# Reshaping a nanobody against a RelE family toxin

The target is a RelE family toxin from a type II toxin-antitoxin system of Piscirickettsia.

Target sequence: MPTYELRFKKSAIKDLTKITKSLPKSKRRLLKEQIDSLSYNPQPENSKKLKGYDSLYRVNMDNYRVVYTIEKGCIYIIEVILVAHRGEVYKLLKQMKVT

Starting nanobody: QVQLVESGGGLVQAGGSLRLSCAVSGRTDSINAMGWFRQAPGKEREFVATIGRPLDKTLYADSVKGRFTISRDTAKNMVFLQMNSLKIEDTALYYCAVGEPTSYRAMTRVGDLDYWGQGTQVTVSS

A model of the two together, with the target as the first chain:
Amino acid sequence: MPTYELRFKKSAIKDLTKITKSLPKSKRRLLKEQIDSLSYNPQPENSKKLKGYDSLYRVNMDNYRVVYTIEKGCIYIIEVILVAHRGEVYKLLKQMKVT
Amino acid sequence: QVQLVESGGGLVQAGGSLRLSCAVSGRTDSINAMGWFRQAPGKEREFVATIGRPLDKTLYADSVKGRFTISRDTAKNMVFLQMNSLKIEDTALYYCAVGEPTSYRAMTRVGDLDYWGQGTQVTVSS
């Protein structure tokens, strides 16, 4: 399988910066590993397509959700658009006007 | 509006070590990547190592993996390159660079980093 290019929306970089300030070192490592692994396997066993959206997926990491898109074109891309606590994903997607 | 000051270059024997430092000042809020590139005489500037804001992801050129270590001190806005087991082919002008790339791959590309230092010379002798 081709390796996907990992991209991040600026908002997702801000999300990760905030979250990692409050995470223990071991959990920061696990979050990094989960995100990096998407480039090899965009739909791991712990992933799910988000209901109500055409091309949004999420993977679980503890109480957090990493929300991303999968694009297969001339190059294969994973774009992380949001990282949030499990109960806040749909609220935050609405605020970002993601469709 | 970002200033970069490198230090730590010099003359060293093959097999030796040097530690490069880069002080980053100015408006750094949007900086996502910091790193080191190098240029030997007659060659293009090439990627050496970068460290990126999403989770402090570190990336290294194949030619330096296992010998060089990038690190940063966020409180002091500094980035460092520990260079061990230096080889004659490591001789180059080493540049600190920072920018706003939003992918790990872009963190390794000269064209995706917006601010550059003047460079510090590293010369490795036999």
């Amino acid at each position: 399988m081709p390796t996907y290019e990992l991209r991040f929306k600026k908002s997702a970089i801000k999300d990760l910066t905030k979250i990692t300030k409050s995470l223990p070192k071991s959990k920061r490592r696990l979050l990094k590993e989960q995100i990096d692994s998407l480039s090899y396997n965009p739909q791991p066993e712990n992933s799910k397509k988000l209901k109500g959206y055409d091309s949004l997926y999420r993977v679980n990491m503890d109480n957090y959700r990493v929300v991303y898109t999968i694009e297969k074109g001339c190059i294969y891309i994973i774009e992380v658009i949001l990282v949030a606590h499990r109960g806040e994903v749909y609220k935050l997607l609405k605020q970002m006007k993601v469709t | 509006q970002v200033q970069l000051v490198e230090s730590g270059g010099g003359l060293v024997q093959a097999g030796g070590s040097l530690r490069l430092s880069c002080a980053v000042s100015g408006r750094t809020d949007s900086i996502n990547a910091m790193g080191w590139f190098r240029q030997a005489p007659g060659k293009e500037r090439e990627f050496v190592a970068t460290i990126g804001r999403p989770l402090d992801k570190t990336l290294y050129a194949d030619s330096v993996k296992g010998r060089f270590t990038i690190s940063r001190d966020t409180a002091k806005n500094m980035v460092f390159l520990q260079m061990n087991s230096l080889k004659i082919e490591d001789t180059a002008l080493y540049y600190c660079a920072v920018g706003e790339p939003t992918s790990y791959r872009a963190m390794t590309r000269v064209g995706d980093l917006d601010y550059w230092g003047q460079g510090t010379q590293v010369t490795v002798s036999s």

The site combines a target strand, E5 to F8, with helical surfaces spanning K10 to T20 and K32 to D36. The binder starts with its CDR2 loop mainly against the helices and CDR3 along the strand. Numbering runs sequentially along each chain, without an antibody scheme. Every structure and binding outcome here is computed, not measured.

## Trial 1: L to F at position 55, T to G at position 102

True or false: these substitutions cost the binder some predicted binding.

Result: False; it gains, and this becomes the working design. In CDR2, L55 touches only target K32, whereas F55 also reaches L16, T20, L31 and I35. The larger ring plausibly suits this mostly hydrophobic patch. In CDR3, G102 keeps threonine's backbone hydrogen bond to target F8, which needs no side chain. Neither substitution can take sole credit.

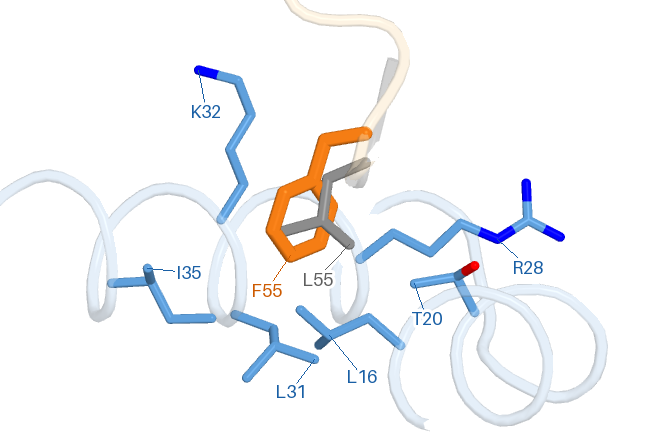
L to F at position 55, with the old side chain gray, the new orange, and target residues including L16, K32 and I35 blue. Dashes in these pictures mark polar contacts in a single prediction; the text goes by what most predictions agree on, which may be fewer bonds.

## Trial 2: P to L at position 54, P to G at position 101

Which way does predicted affinity move when both prolines go?

Result: Upward, and both substitutions carry forward. P54 lies against target F8 and L16; L54 meets I13 and L16 and makes a backbone hydrogen bond to K32. Position 101 only grazes the target before and after. The pose shifts, perhaps because the loops are freer, bringing CDR1 against target K14 and T17, while binder F55 loses target T20 and L31.

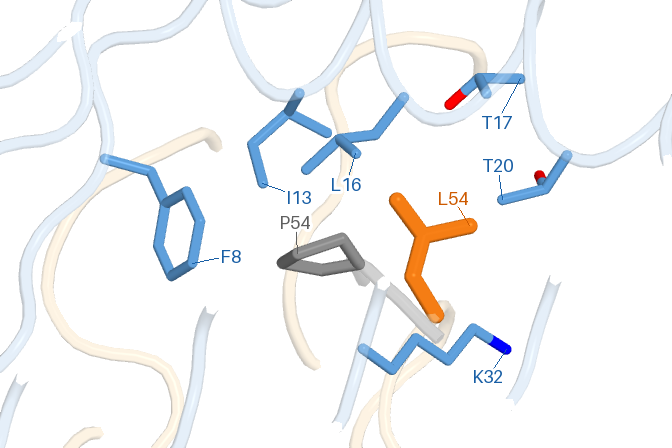
P to L at position 54, near target I13, L16 and K32.

## Trial 3: G to D at position 102, R to N at position 105

True or false: this CDR3 variant is predicted to bind less tightly than the working design.

Result: True, far less tightly. Beforehand, G102 bonds to the backbone of target F8, and R105 forms a salt bridge with target D36. Afterward, no reliable pose emerges. Losing the positive charge or placing a carboxylate beside the strand could be responsible.

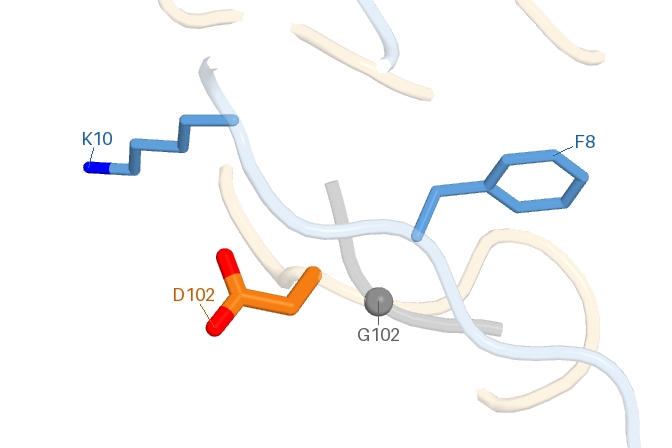
G to D at position 102, near target F8 and K10.

## Trial 4: S to Y at position 30, N to W at position 32

Where does this CDR1 pair belong: stronger binder, weaker binder, or no change?

Result: A much weaker predicted binder. S30 rests against target K10 and K14, and N32 against target I13. With two bulky aromatics the binder cannot be placed confidently, which suggests crowding.

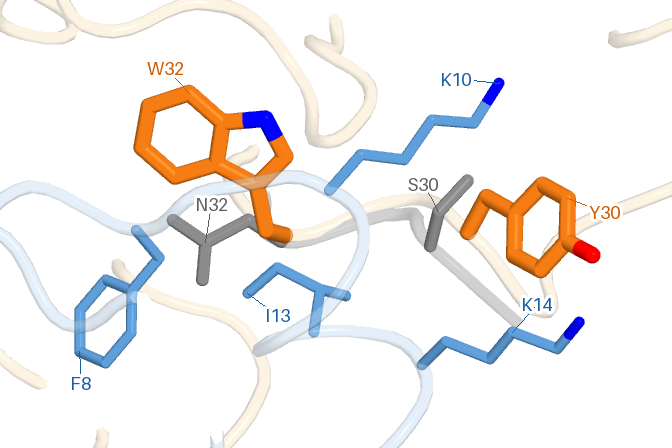
S to Y at position 30 and N to W at position 32, near target K10, I13 and K14.

## Trial 5: G to T at position 102, S to T at position 103

True or false: two threonines in CDR3 sacrifice predicted binding.

Result: True, much is lost. G102 and S103 hydrogen-bond to the target backbone at F8 and L6, respectively; the variant's pose is uncertain. Branched side chains may fit poorly here, although the starting design accommodates T102.

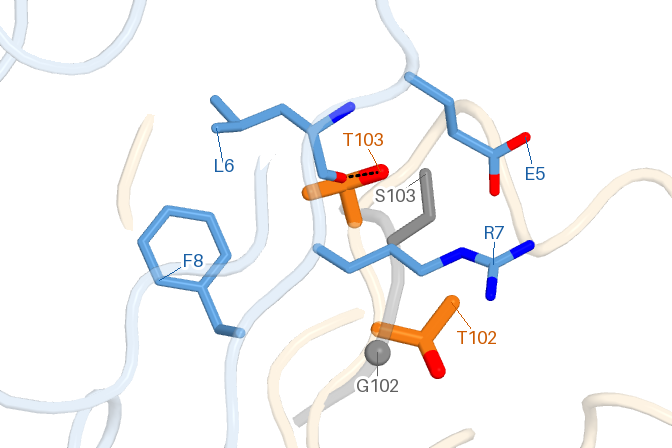
G to T at position 102 and S to T at position 103, beside target E5 through F8.

## Trial 6: S to W at position 30

Where does modelled affinity go with this substitution alone?

Result: Sharply downward. Serine's contacts with target K10 and K14 give way to an unresolved pose. The space beside those lysines probably cannot hold a large ring, which would also fit trial 4.

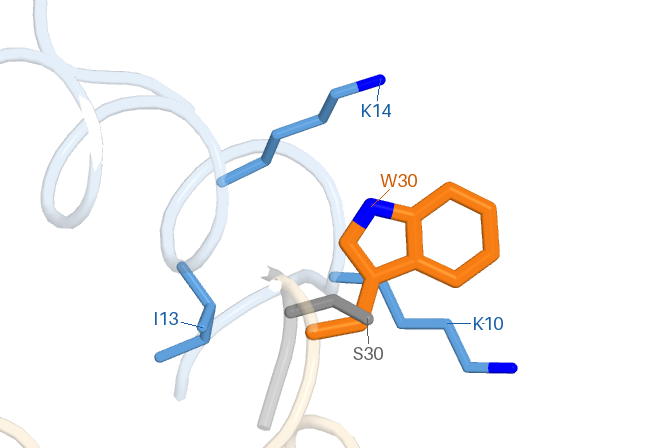
S to W at position 30, near target K10, I13 and K14.

## Trial 7: D to T at position 29, G to T at position 102

True or false: the modelled grip is looser than the working design's.

Result: True, much looser. D29 touches target K14 and makes a backbone hydrogen bond to T17, while G102 pairs with target F8. The variant has no dependable pose. Removing an acid near lysine may hurt, but T102 is also a suspect.

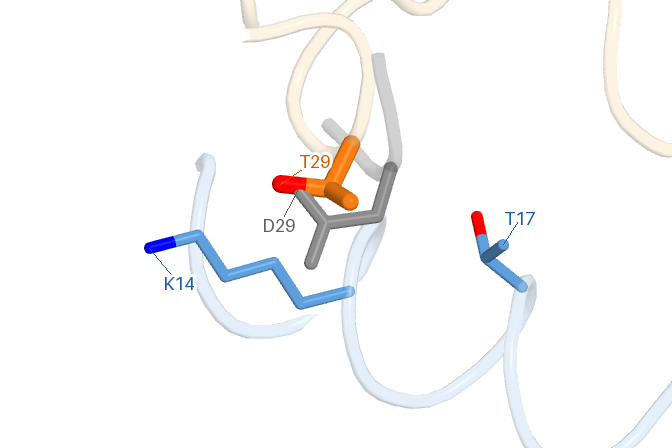
D to T at position 29, near target K14 and T17.

## Trial 8: S to Q at position 103

Does a longer polar side chain make a stronger binder, a weaker one, or no difference?

Result: A weaker one, by prediction. Glutamine still touches target E5 but loses serine's hydrogen bond to the L6 backbone. Its polar group probably reaches too far.

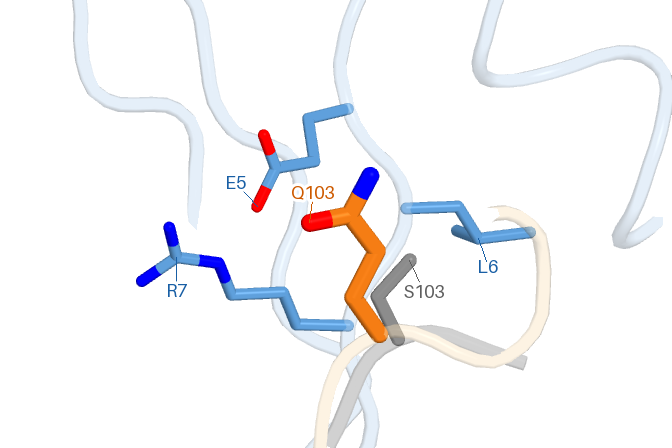
S to Q at position 103, beside target E5, L6 and R7.

## Trial 9: N to F at position 32

True or false: this CDR1 substitution reduces computed binding.

Result: False; binding improves, and F32 joins the working design. Asparagine touches only target I13, while phenylalanine meets both F8 and I13. Covering these hydrophobic residues apparently outweighs losses in CDR2, including binder L54's hydrogen bond and F55's contacts with target F8 and I35.

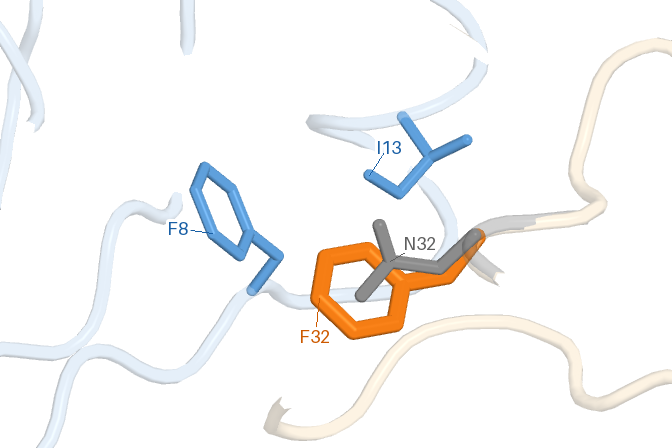
N to F at position 32, near target F8 and I13.

## Trial 10: K to R at position 57, S to M at position 103

In which direction does this pair push predicted affinity?

Result: Steeply downward. K57 in CDR2 has no lasting target contact, but S103 now hydrogen-bonds to target E5 and lies against R7. No trustworthy pose remains, and replacing that small hydroxyl side chain seems the likelier cause.

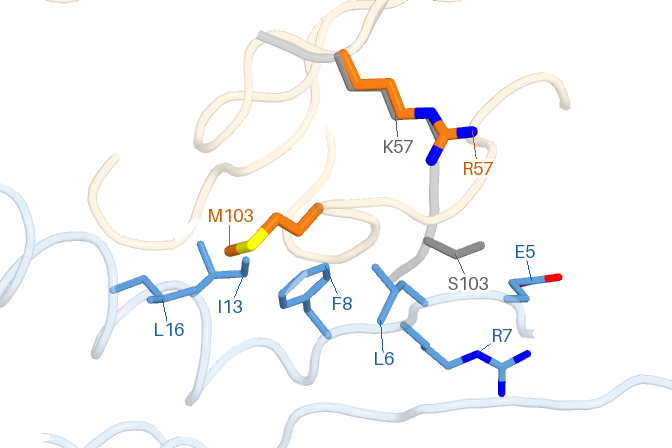
K to R at position 57 and S to M at position 103, overlaid on the earlier pose, with target E5, R7 and I13.

## Trial 11: S to M at position 103, G to E at position 111

True or false: we should expect weaker binding than the working design offers.

Result: True, predicted binding is far weaker. The serine that bonds to target E5 is gone again, and the binder's placement is uncertain. G111 in CDR3 has no consistent target partner, so contacts cannot reveal what glutamate contributes.

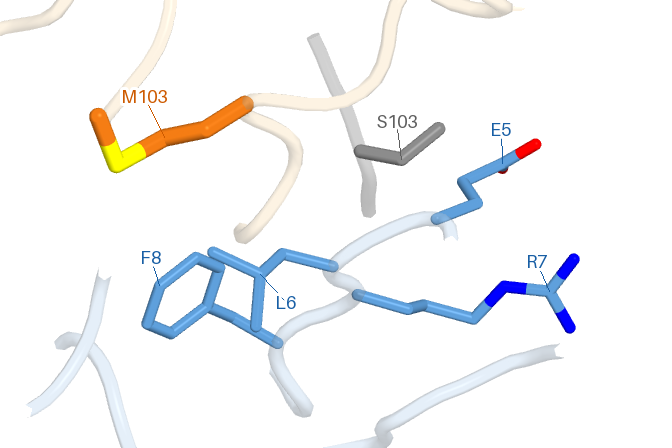
S to M at position 103, overlaid on the earlier pose, beside target E5 through F8.

## Trial 12: R to S at position 105

How would you sort this CDR3 substitution: stronger, weaker, or unchanged?

Result: Much weaker in the prediction. Arginine only brushes target E5 at this stage, while serine hydrogen-bonds to it, so the contacts do not explain the loss. Positive charge near that acid may matter.

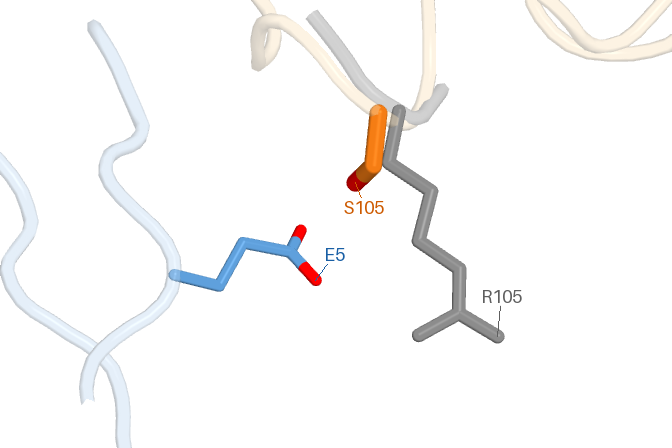
R to S at position 105, near target E5.

## Trial 13: S to T at position 30, S to A at position 103

True or false: replacing these serines costs some modelled binding.

Result: True, binding falls. T30 keeps the contacts with target K10 and K14. A103 still touches target E5 and R7 but lacks the hydrogen bond to E5, a plausible cause that this pair cannot isolate.

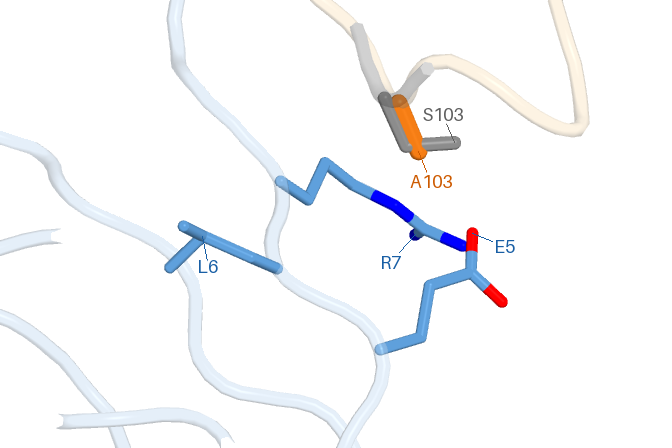
S to A at position 103, beside target E5, L6 and R7.

## Trial 14: S to M at position 103

Which way does computed affinity move with methionine alone?

Result: Far downward. Serine's bond to target E5 gives way to an unreliable pose, probably because methionine is long and nonpolar. This substitution could by itself account for trials 10 and 11.

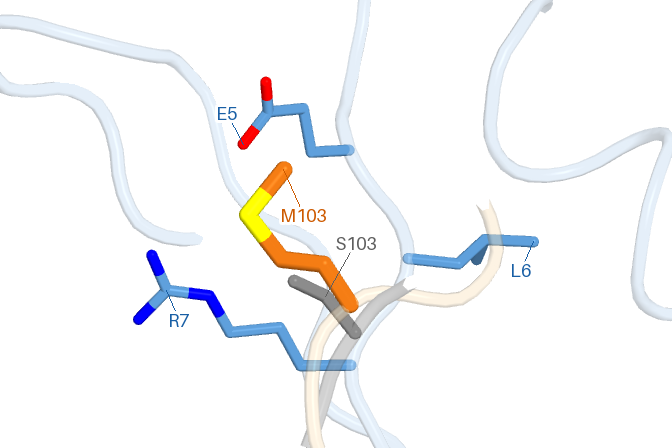
S to M at position 103, beside target E5, L6 and R7.

## Trial 15: R to L at position 53, G to P at position 102

True or false: this variant's predicted hold is weaker than the working design's.

Result: True, by a wide margin. R53 in CDR2 hydrogen-bonds to target T17, and G102 to target F8. Leucine's side chain cannot hydrogen-bond, and proline constrains the backbone and lacks an amide hydrogen. Either could explain why no convincing pose appears.

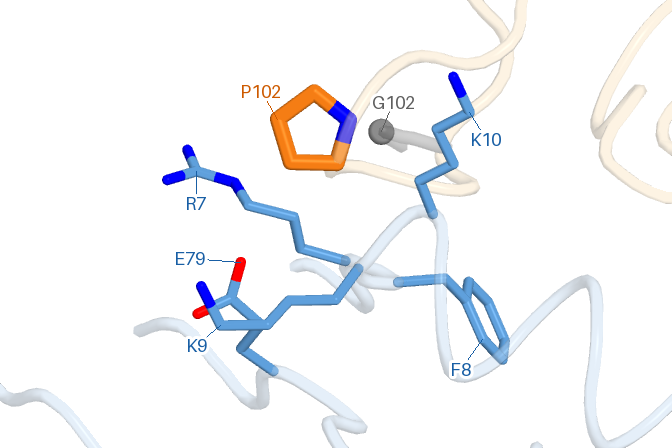
G to P at position 102, overlaid on the earlier pose, near target R7 through K10.

## Trial 16: L to F at position 54, G to T at position 102

Stronger, weaker, or the same: which bin takes this pair?

Result: Weaker, with a large predicted loss. L54 sits against target L16 and T17, and G102 pairs with target F8; the variant cannot be placed reliably. The ring may crowd the helix, though T102 again clouds the interpretation.

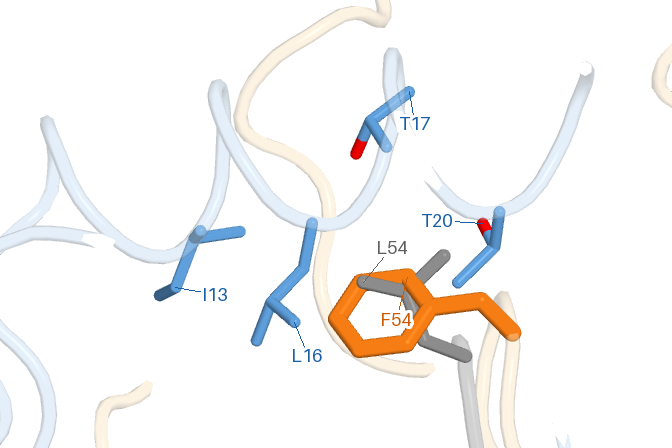
L to F at position 54, near target I13, L16 and T17.

## Trial 17: D to S at position 29, F to M at position 55

True or false: this pair gives up some predicted binding.

Result: True, binding drops. S29 keeps the backbone bond to target T17 but loses aspartate's packing against K14 and T17. M55 touches target F8, K32 and I35, where F55 currently touches only K32. Those added contacts may not repay the loss of the acid or the ring, and binder R72 now sits near the like-charged target K32.

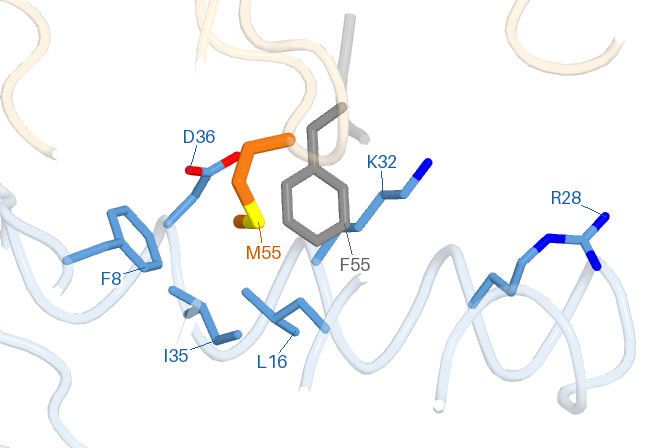
F to M at position 55, near target F8, K32 and I35.

## Trial 18: Y to F at position 104, T to R at position 108

Where do these CDR3 substitutions take predicted affinity?

Result: Upward, and both are kept. Y104 only skims target L6, and F104, T108 and R108 make no persistent target contact, so direct contacts do not explain the gain. The effect may be indirect: binder L54 regains its bond to target K32 while leaving T17, and binder F55 recovers target F8 and I35.

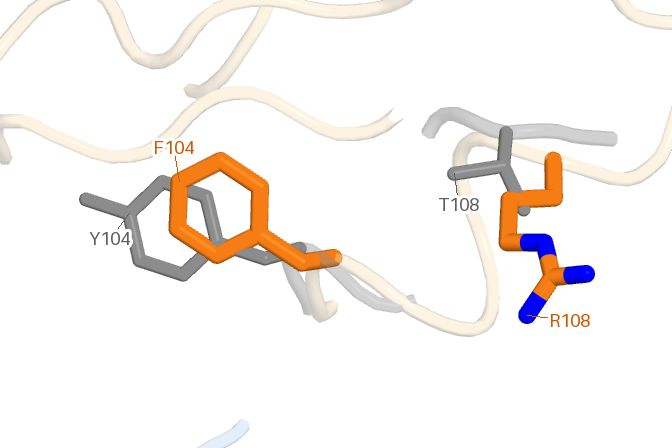
Y to F at position 104 and T to R at position 108, with no target residue close enough to draw.

## The resulting design

The trial 18 design is the best overall, with far better predicted binding than the start. It carries the substitutions from trials 1, 2, 9 and 18.

Final sequence: QVQLVESGGGLVQAGGSLRLSCAVSGRTDSIFAMGWFRQAPGKEREFVATIGRLFDKTLYADSVKGRFTISRDTAKNMVFLQMNSLKIEDTALYYCAVGEGGSFRAMRRVGDLDYWGQGTQVTVSS

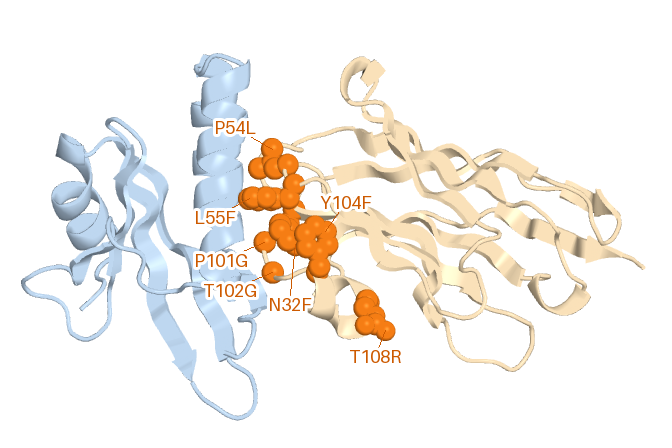
The final complex, with the target pale blue, the binder pale orange, and substituted side chains as orange spheres.

So what does this target want? The predictions favor hydrophobic binder residues F32, L54 and F55 over target F8, I13, L16 and I35. Polar contacts surround them: binder D29 and R53 hydrogen-bond to target T17, while binder E100 and R105 form salt bridges with target K10 and E5, respectively. Along the target strand, the favored binder residues are G102, pairing through its backbone, and S103, whose short hydroxyl side chain bonds to target E5.

The predictions argue against large rings at binder position 30, longer side chains at 103, and trading R105 for serine. Every replacement of G102 also fares badly, though always alongside another substitution.